# A nanobody against a gamma-butyrobetaine hydroxylase-like domain

The binder covers an exposed strand edge, a neighbouring strand and the adjoining loops of its target, a gamma-butyrobetaine hydroxylase-like N-terminal domain-containing protein from Chloroflexota. All structures and binding effects here come from evaluating computer-modelled interfaces, and none is measured.

Target sequence: MTAPRPKEITLDRTRRMLVVGWQDGHLSEYGWRGLRASCPCAECAGGDENMGRPPDPREFFKTDSPGPRNTLNEVGLVGNYALTLTWGDGHHAGIFNWAFLRGLCPCPQCFPSQSSV

Starting nanobody: EVQLVESGGGLVQPGGSLRLSCAASGVTLSIIKMGWFRQAPGKGREFVATHTRIDGGGRTNYADSVKGRFTISRDNAGNSVYLQMNSLRAEDTAVYYCLFRLDASKGLPLYISYWGQGTQVTVSS

In silico complex, binder last:
Amino acid sequence: MTAPRPKEITLDRTRRMLVVGWQDGHLSEYGWRGLRASCPCAECAGGDENMGRPPDPREFFKTDSPGPRNTLNEVGLVGNYALTLTWGDGHHAGIFNWAFLRGLCPCPQCFPSQSSV
Amino acid sequence: EVQLVESGGGLVQPGGSLRLSCAASGVTLSIIKMGWFRQAPGKGREFVATHTRIDGGGRTNYADSVKGRFTISRDNAGNSVYLQMNSLRAEDTAVYYCLFRLDASKGLPLYISYWGQGTQVTVSS
């Protein structure tokens, strides 16, 4: 049981992606819209009772919708265990711990049941 | 908030020169690597040059296609990186992006990288 830990985090504004290189050598690429749709804060989850919802990589296969809500302006660290993301509409309430973020990875290895929608 | 401000792009004739600048602000962590990448229309983003901080100075690295023509340098006291581009050719036309890699290590290695928003370089007669 090794908790996932990032080695490198890259904010890529040209591709509208957050890229995470993990300590185990894995690479995750997260589209900004999918990250916003996956925000774990109570407001984005639809209530306090939904804040513990599991990560769902299916959000990363939906059509991008550029705009302030889905524009990632800043990445912050919370201690050594999570990220905060600040969006163009000012939203910044979500805390993406490493296990949650790794569970969102949409690559075929991490999410082999990916389907066209 | 970390911000990267690129400047120095423009339109230039073949054989000309341009100097790109990229300045970082809001940086509280050590910057261990600075670099330039470029993306031409219809192509992927390609490596151009990097400067990596090491004991006793820095190490530079260049793509083969720019060696001898481009020079990367950094401000000794500041958070700026430069790319001097000489003998420019049409194939150098691209959006040029700076990259800063910050050391966020806490017991274990952890790095945070930021891309700039890009500056257009056009080499055309």

Numbering runs sequentially along each chain, not by an antibody scheme. Substitutions are always in the binder, and each step is compared with the reference, the best design up to that point.

## The binder's CDR loops

What happens when CDR3 receives P109→A and L110→V together?

The predicted effect is negative. In the starting design, P109 only grazes the target's P6 and K7, while L110 rests against both of them, I9 and L77. The variant cannot be placed reliably. Lost proline rigidity or valine's shorter reach could be responsible, and neither substitution is kept.

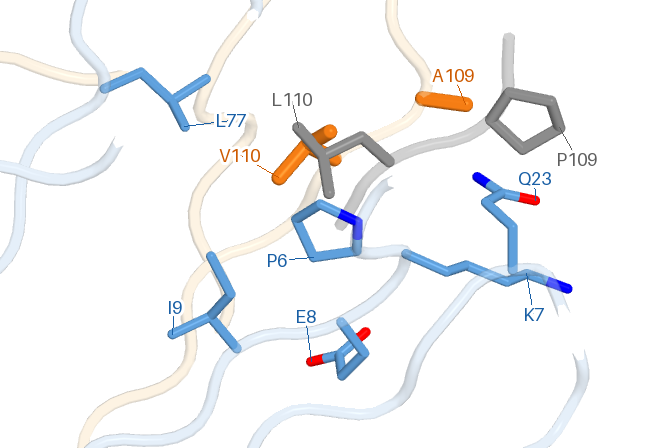
P109→A and L110→V near the target's P6, K7, I9 and L77, with old side chains gray, new ones orange and target residues blue. These views use one predicted model apiece and draw its polar contacts as dashes; a bond that most other predictions lack is treated as absent in the text.

What does A104→W do in CDR3?

The modelled interaction gets stronger. Alanine scarcely reaches the target's L77, whereas tryptophan spreads across I9, V75, G76, L77 and L83. Covering this nonpolar patch probably outweighs a lost contact between binder L108 and target R5. W104 joins the reference.

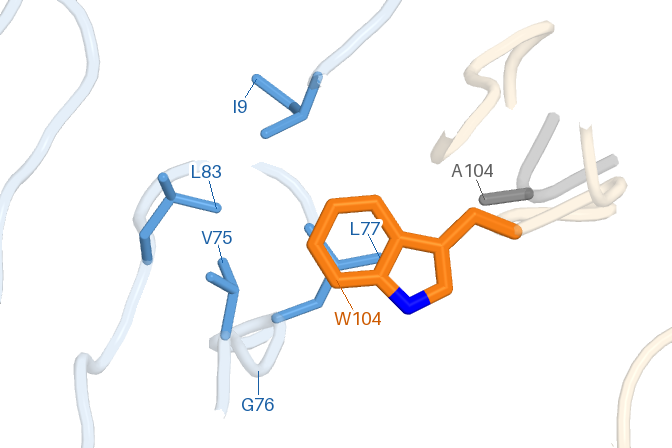
A104→W with the target's I9, V75, G76, L77 and L83.

How do G58→S in CDR2 and D103→L in CDR3 fare together?

Their predicted effect is positive, and both are carried forward. Neither position touches the target consistently, before or after, although binder L110 gains contacts with the target's E8 and W98. The benefit may be indirect and cannot be assigned to either substitution.

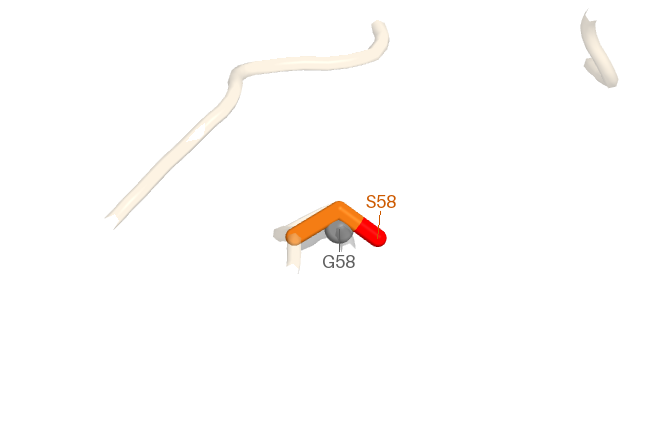
G58→S, with no target residue close enough to draw.

## The paired strands and the adjoining loop

What follows from combining K106→G with S113→N?

The modelled interaction gets much weaker, so both are dropped. Position 106 has no lasting target contact either way. Like serine, N113 hydrogen-bonds to the target's E8 and to the backbone of I9 and L11, and it adds a bond to T10. Meanwhile, binder L110 trades target W98 for I9, and binder L108 leaves target N80. An extra hydrogen bond is no guarantee of a gain, though the blame could lie with either substitution.

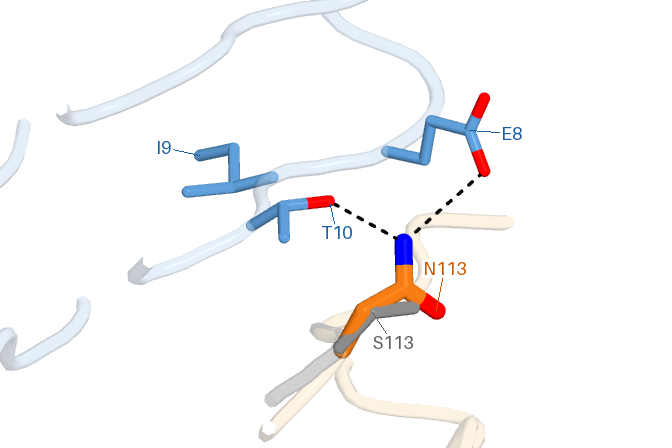
S113→N beside the target's E8, I9 and T10.

How does Y111→L, in the binder's pairing strand, compare?

Here the predicted effect is negative, and tyrosine stays. Leucine preserves the backbone hydrogen bonds to the target's K7 and I9 and the contact with E8, while binder L110 exchanges target W98 for I9. These similar contacts do not explain the decline.

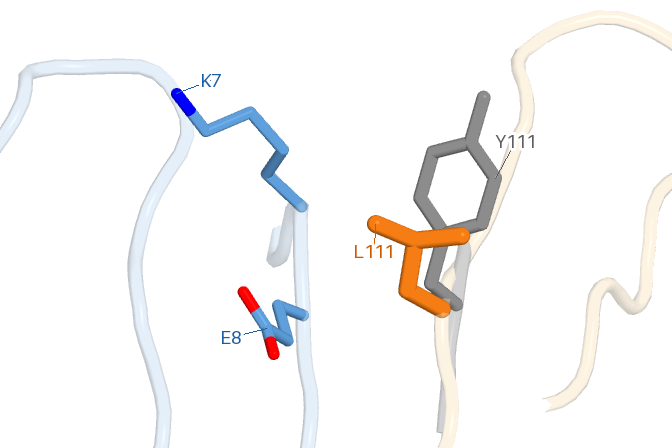
Y111→L beside the target's K7 and E8.

What comes of S105→R?

This step strengthens the modelled interaction, and R105 enters the reference. Serine only brushes the target's L77, but arginine lies against it and hydrogen-bonds to N80. A long nonpolar stem with a polar tip seems to suit this spot where strand meets loop, even though binder L110 gives up the target's E8 and W98.

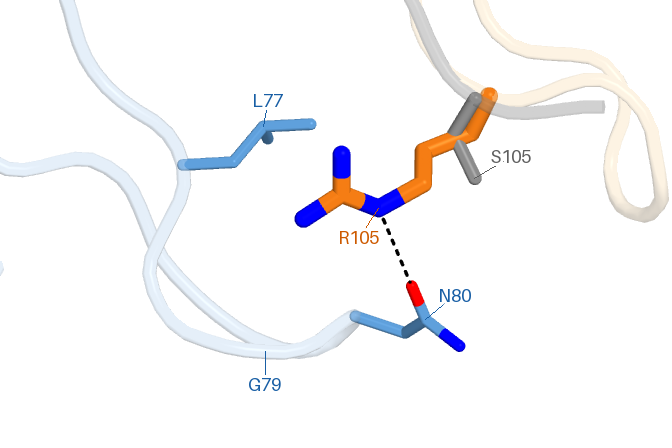
S105→R with the target's L77, G79 and N80.

What about Y111→I?

The predicted effect is strongly negative. Tyrosine pairs through its backbone with the target's K7 and I9 and leans on E8, but the isoleucine variant has no dependable placement. As with leucine, an aliphatic side chain appears a poor stand-in for the ring, and the reference holds.

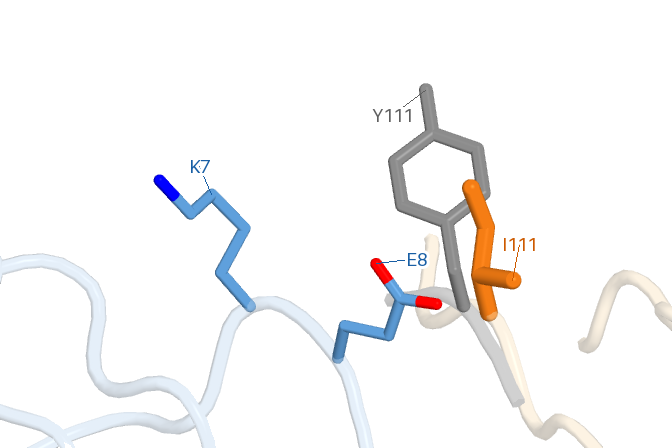
Y111→I near the target's K7 and E8.

How does the interface respond to S113→D?

The modelled interaction becomes far weaker, and serine is retained. The binder sits differently: the hydrogen bond to the target's E8 disappears, and this position's backbone pairing slides from I9 and L11 to L11 and R13. Repulsion from E8 may drive the shift, yet aspartate ends up beside another negative charge, the target's D12.

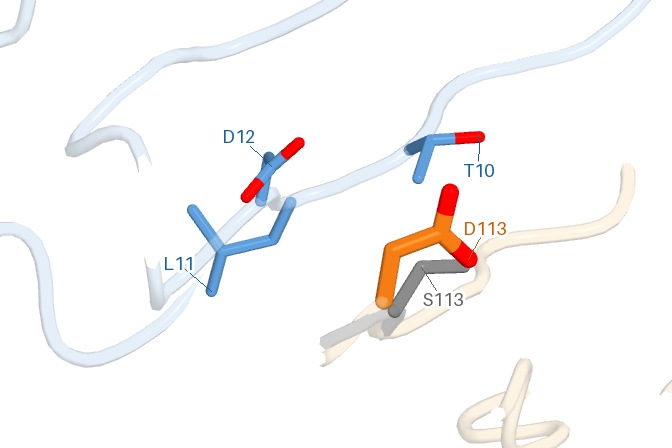
S113→D with the target's T10, L11 and D12, the old binder laid onto the new pose.

## Side chains along CDR3

What does L110→G change?

It has a large negative predicted effect and is discarded. Leucine nestles against the target's P6, K7 and L77, whereas glycine has no side chain to offer, and the binder's position becomes uncertain. Both the lost nonpolar bulk and a looser backbone may contribute.

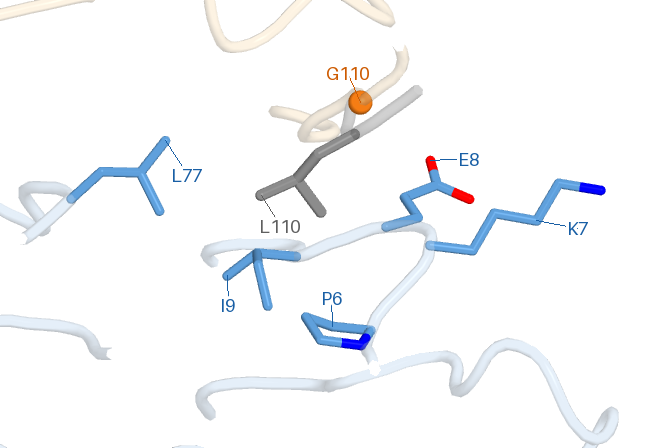
L110→G laid onto the earlier pose, near the target's P6, K7, I9 and L77.

What is the result of I112→N?

The modelled interaction weakens sharply, so I112 remains. Isoleucine makes only glancing contact with the target's I9, yet with asparagine no trustworthy binding arrangement emerges. A side chain can apparently matter while hardly touching the target, perhaps by supporting the binder's own strand.

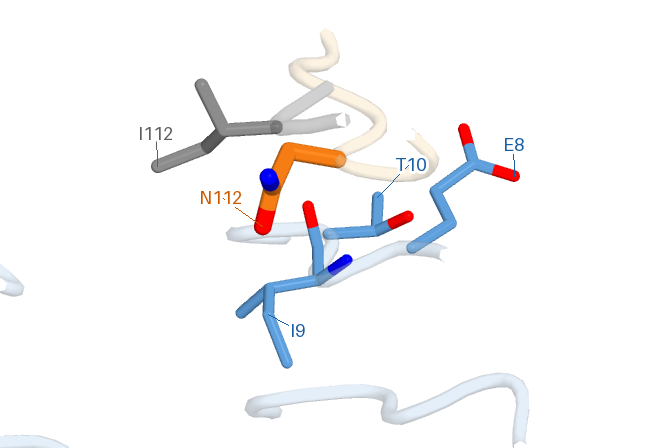
I112→N laid onto the earlier pose, beside the target's E8, I9 and T10.

Where does Y114→G lead?

The predicted effect is heavily negative, leaving the reference as it is. Tyrosine lies over the target's L11, and the glycine variant has no well-defined position. Removing the ring probably uncovers that leucine, and glycine also favors strands less.

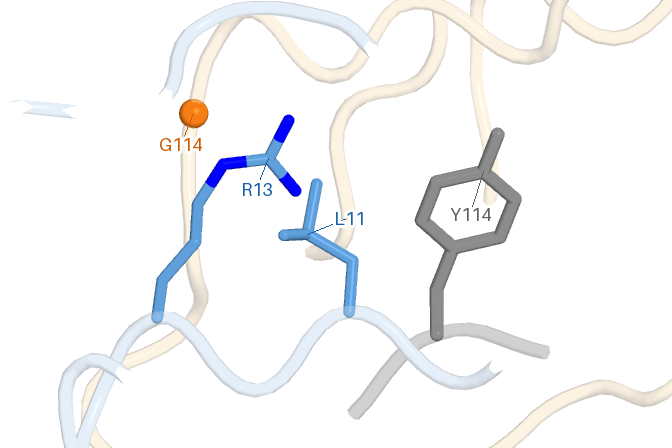
Y114→G laid onto the earlier pose, near the target's L11 and R13.

How do W104→R and S113→N work as a pair?

Together they leave the modelled interaction much weaker, and neither is adopted. The reference has W104 on the target's nonpolar patch and S113 bonded to E8, while the variant cannot be docked with confidence. A charge plausibly suits that patch poorly, but N113 also appears in an earlier unfavorable pair, so the causes remain entangled.

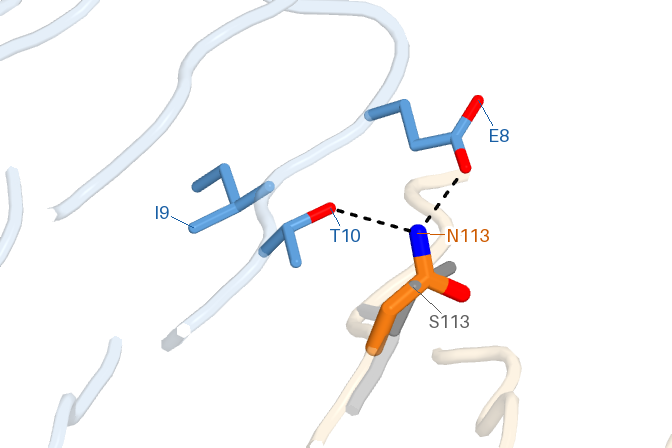
S113→N with the target's E8, I9 and T10.

What does Y111→H bring?

Its predicted effect is markedly negative, and it is set aside. Histidine keeps the backbone bonds to the target's K7 and I9 but loses the contact with E8. Binder R105 and L110 both leave target L77. New contacts, from binder L110 to target E8 and W98 and from binder E1 to target N73, apparently fail to compensate. With leucine and isoleucine also unfavorable, tyrosine's particular size and shape seem to matter.

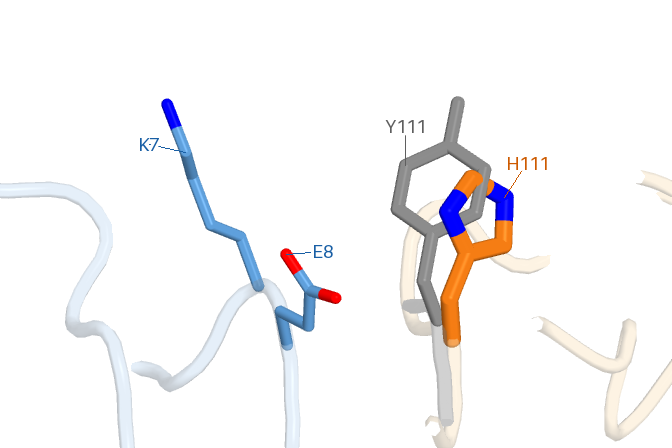
Y111→H beside the target's K7 and E8.

## The two ends of the pairing strand and the CDR3 turn

How does I112→M turn out?

The modelled interaction is far weaker, and methionine is not kept. It reaches the target's I9, L11 and V75, well beyond isoleucine's light touch. However, binder W104 loses target I9 as binder L110 gains it, suggesting that the longer side chain disturbs its neighbours' fit.

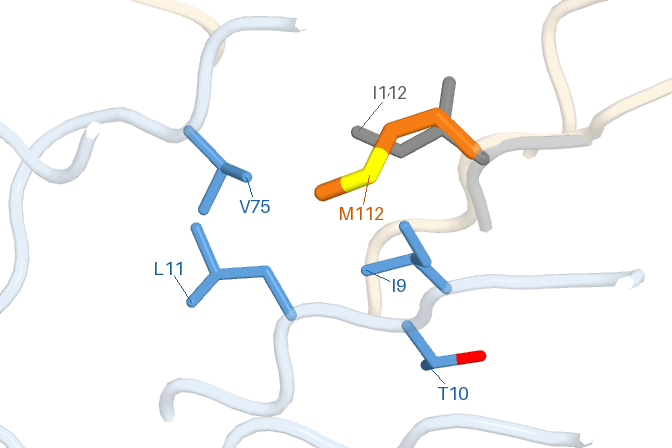
I112→M among the target's I9, T10, L11 and V75.

And I112→F?

The predicted effect is strongly negative, so isoleucine stays. Phenylalanine presses on the target's I9 and L11. At the target's R13, binder Q117 gains a contact, but a salt bridge from binder E1 and a backbone hydrogen bond from binder V2 are lost. Asparagine, methionine and phenylalanine all lack isoleucine's branching next to the backbone, which may help hold this strand in shape.

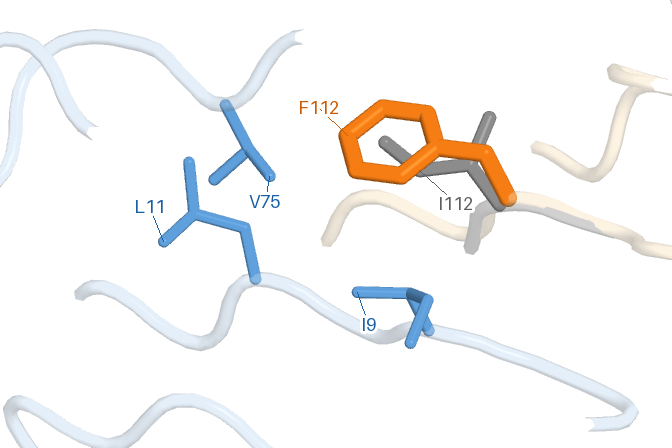
I112→F near the target's I9, L11 and V75.

What happens with G107→D in CDR3?

The modelled interaction gets stronger, and D107 becomes part of the reference. Neither glycine nor aspartate makes a persistent target contact, so the contacts offer no explanation. A less flexible loop is one possibility.

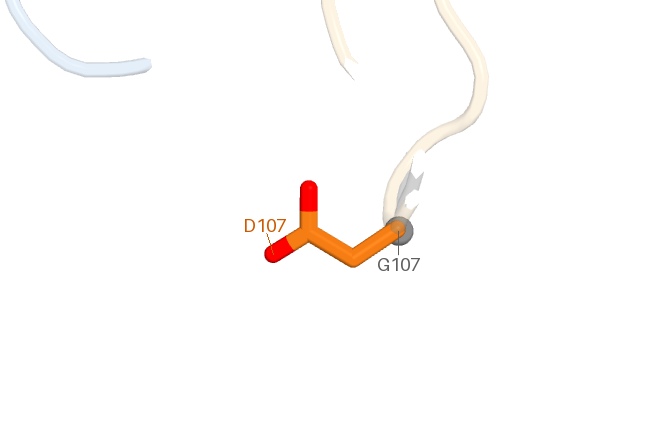
G107→D, with no target residue near enough to draw.

What does Y114→N do?

The predicted effect is large and negative, and Y114 is retained. In place of tyrosine's contact with the target's L11, there is no reliable model of the complex. As with glycine, the likely shortfall is a side chain too small to cover that leucine.

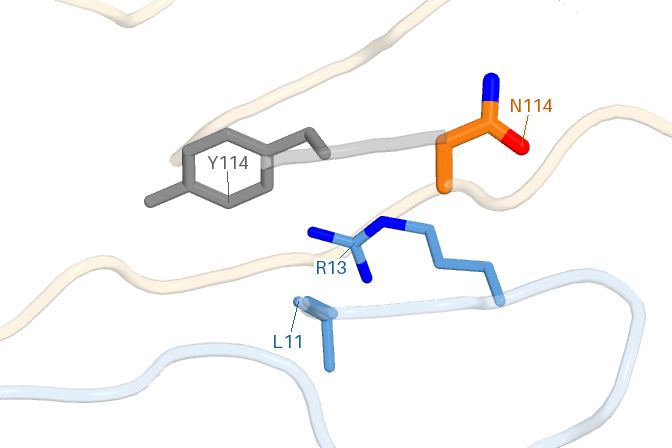
Y114→N laid onto the earlier pose, near the target's L11 and R13.

## The whole interface

The best design carries G58→S, D103→L, A104→W, S105→R and G107→D. Its modelled interaction is far stronger than the starting design's, and its interface is predicted with confidence.

Final nanobody: EVQLVESGGGLVQPGGSLRLSCAASGVTLSIIKMGWFRQAPGKGREFVATHTRIDGGSRTNYADSVKGRFTISRDNAGNSVYLQMNSLRAEDTAVYYCLFRLLWRKDLPLYISYWGQGTQVTVSS

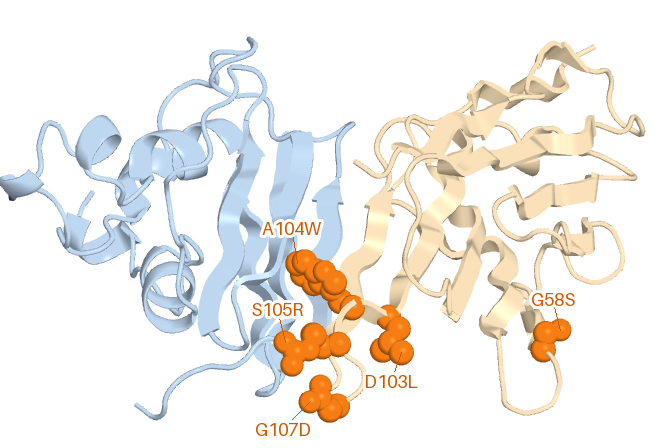
The final complex, with the target pale blue, the binder pale orange and side chains that differ from the start as orange spheres.

The predictions favor a binder whose Y111, S113 and W115 pair backbone to backbone with the target's K7, I9 and L11. Binder R101 and R45 flank this pairing with salt bridges to the target's E8 and D12, though neither is varied here.

Beside the strand, they favor a large aromatic at binder position 104 over the target's I9, V75, G76, L77 and L83. At 105, they favor arginine, which in the final model rests on target L77 and hydrogen-bonds to N80 and the G79 backbone. Along the strand, the preferred binder side chains are leucine at 110, tyrosine at 111 and 114, isoleucine at 112 and a small, neutral serine at 113.

The predictions argue against stripping bulk from binder positions 110 or 114, replacing Y111 or I112 with merely similar residues, or putting a negative charge at 113, near the target's E8 and D12.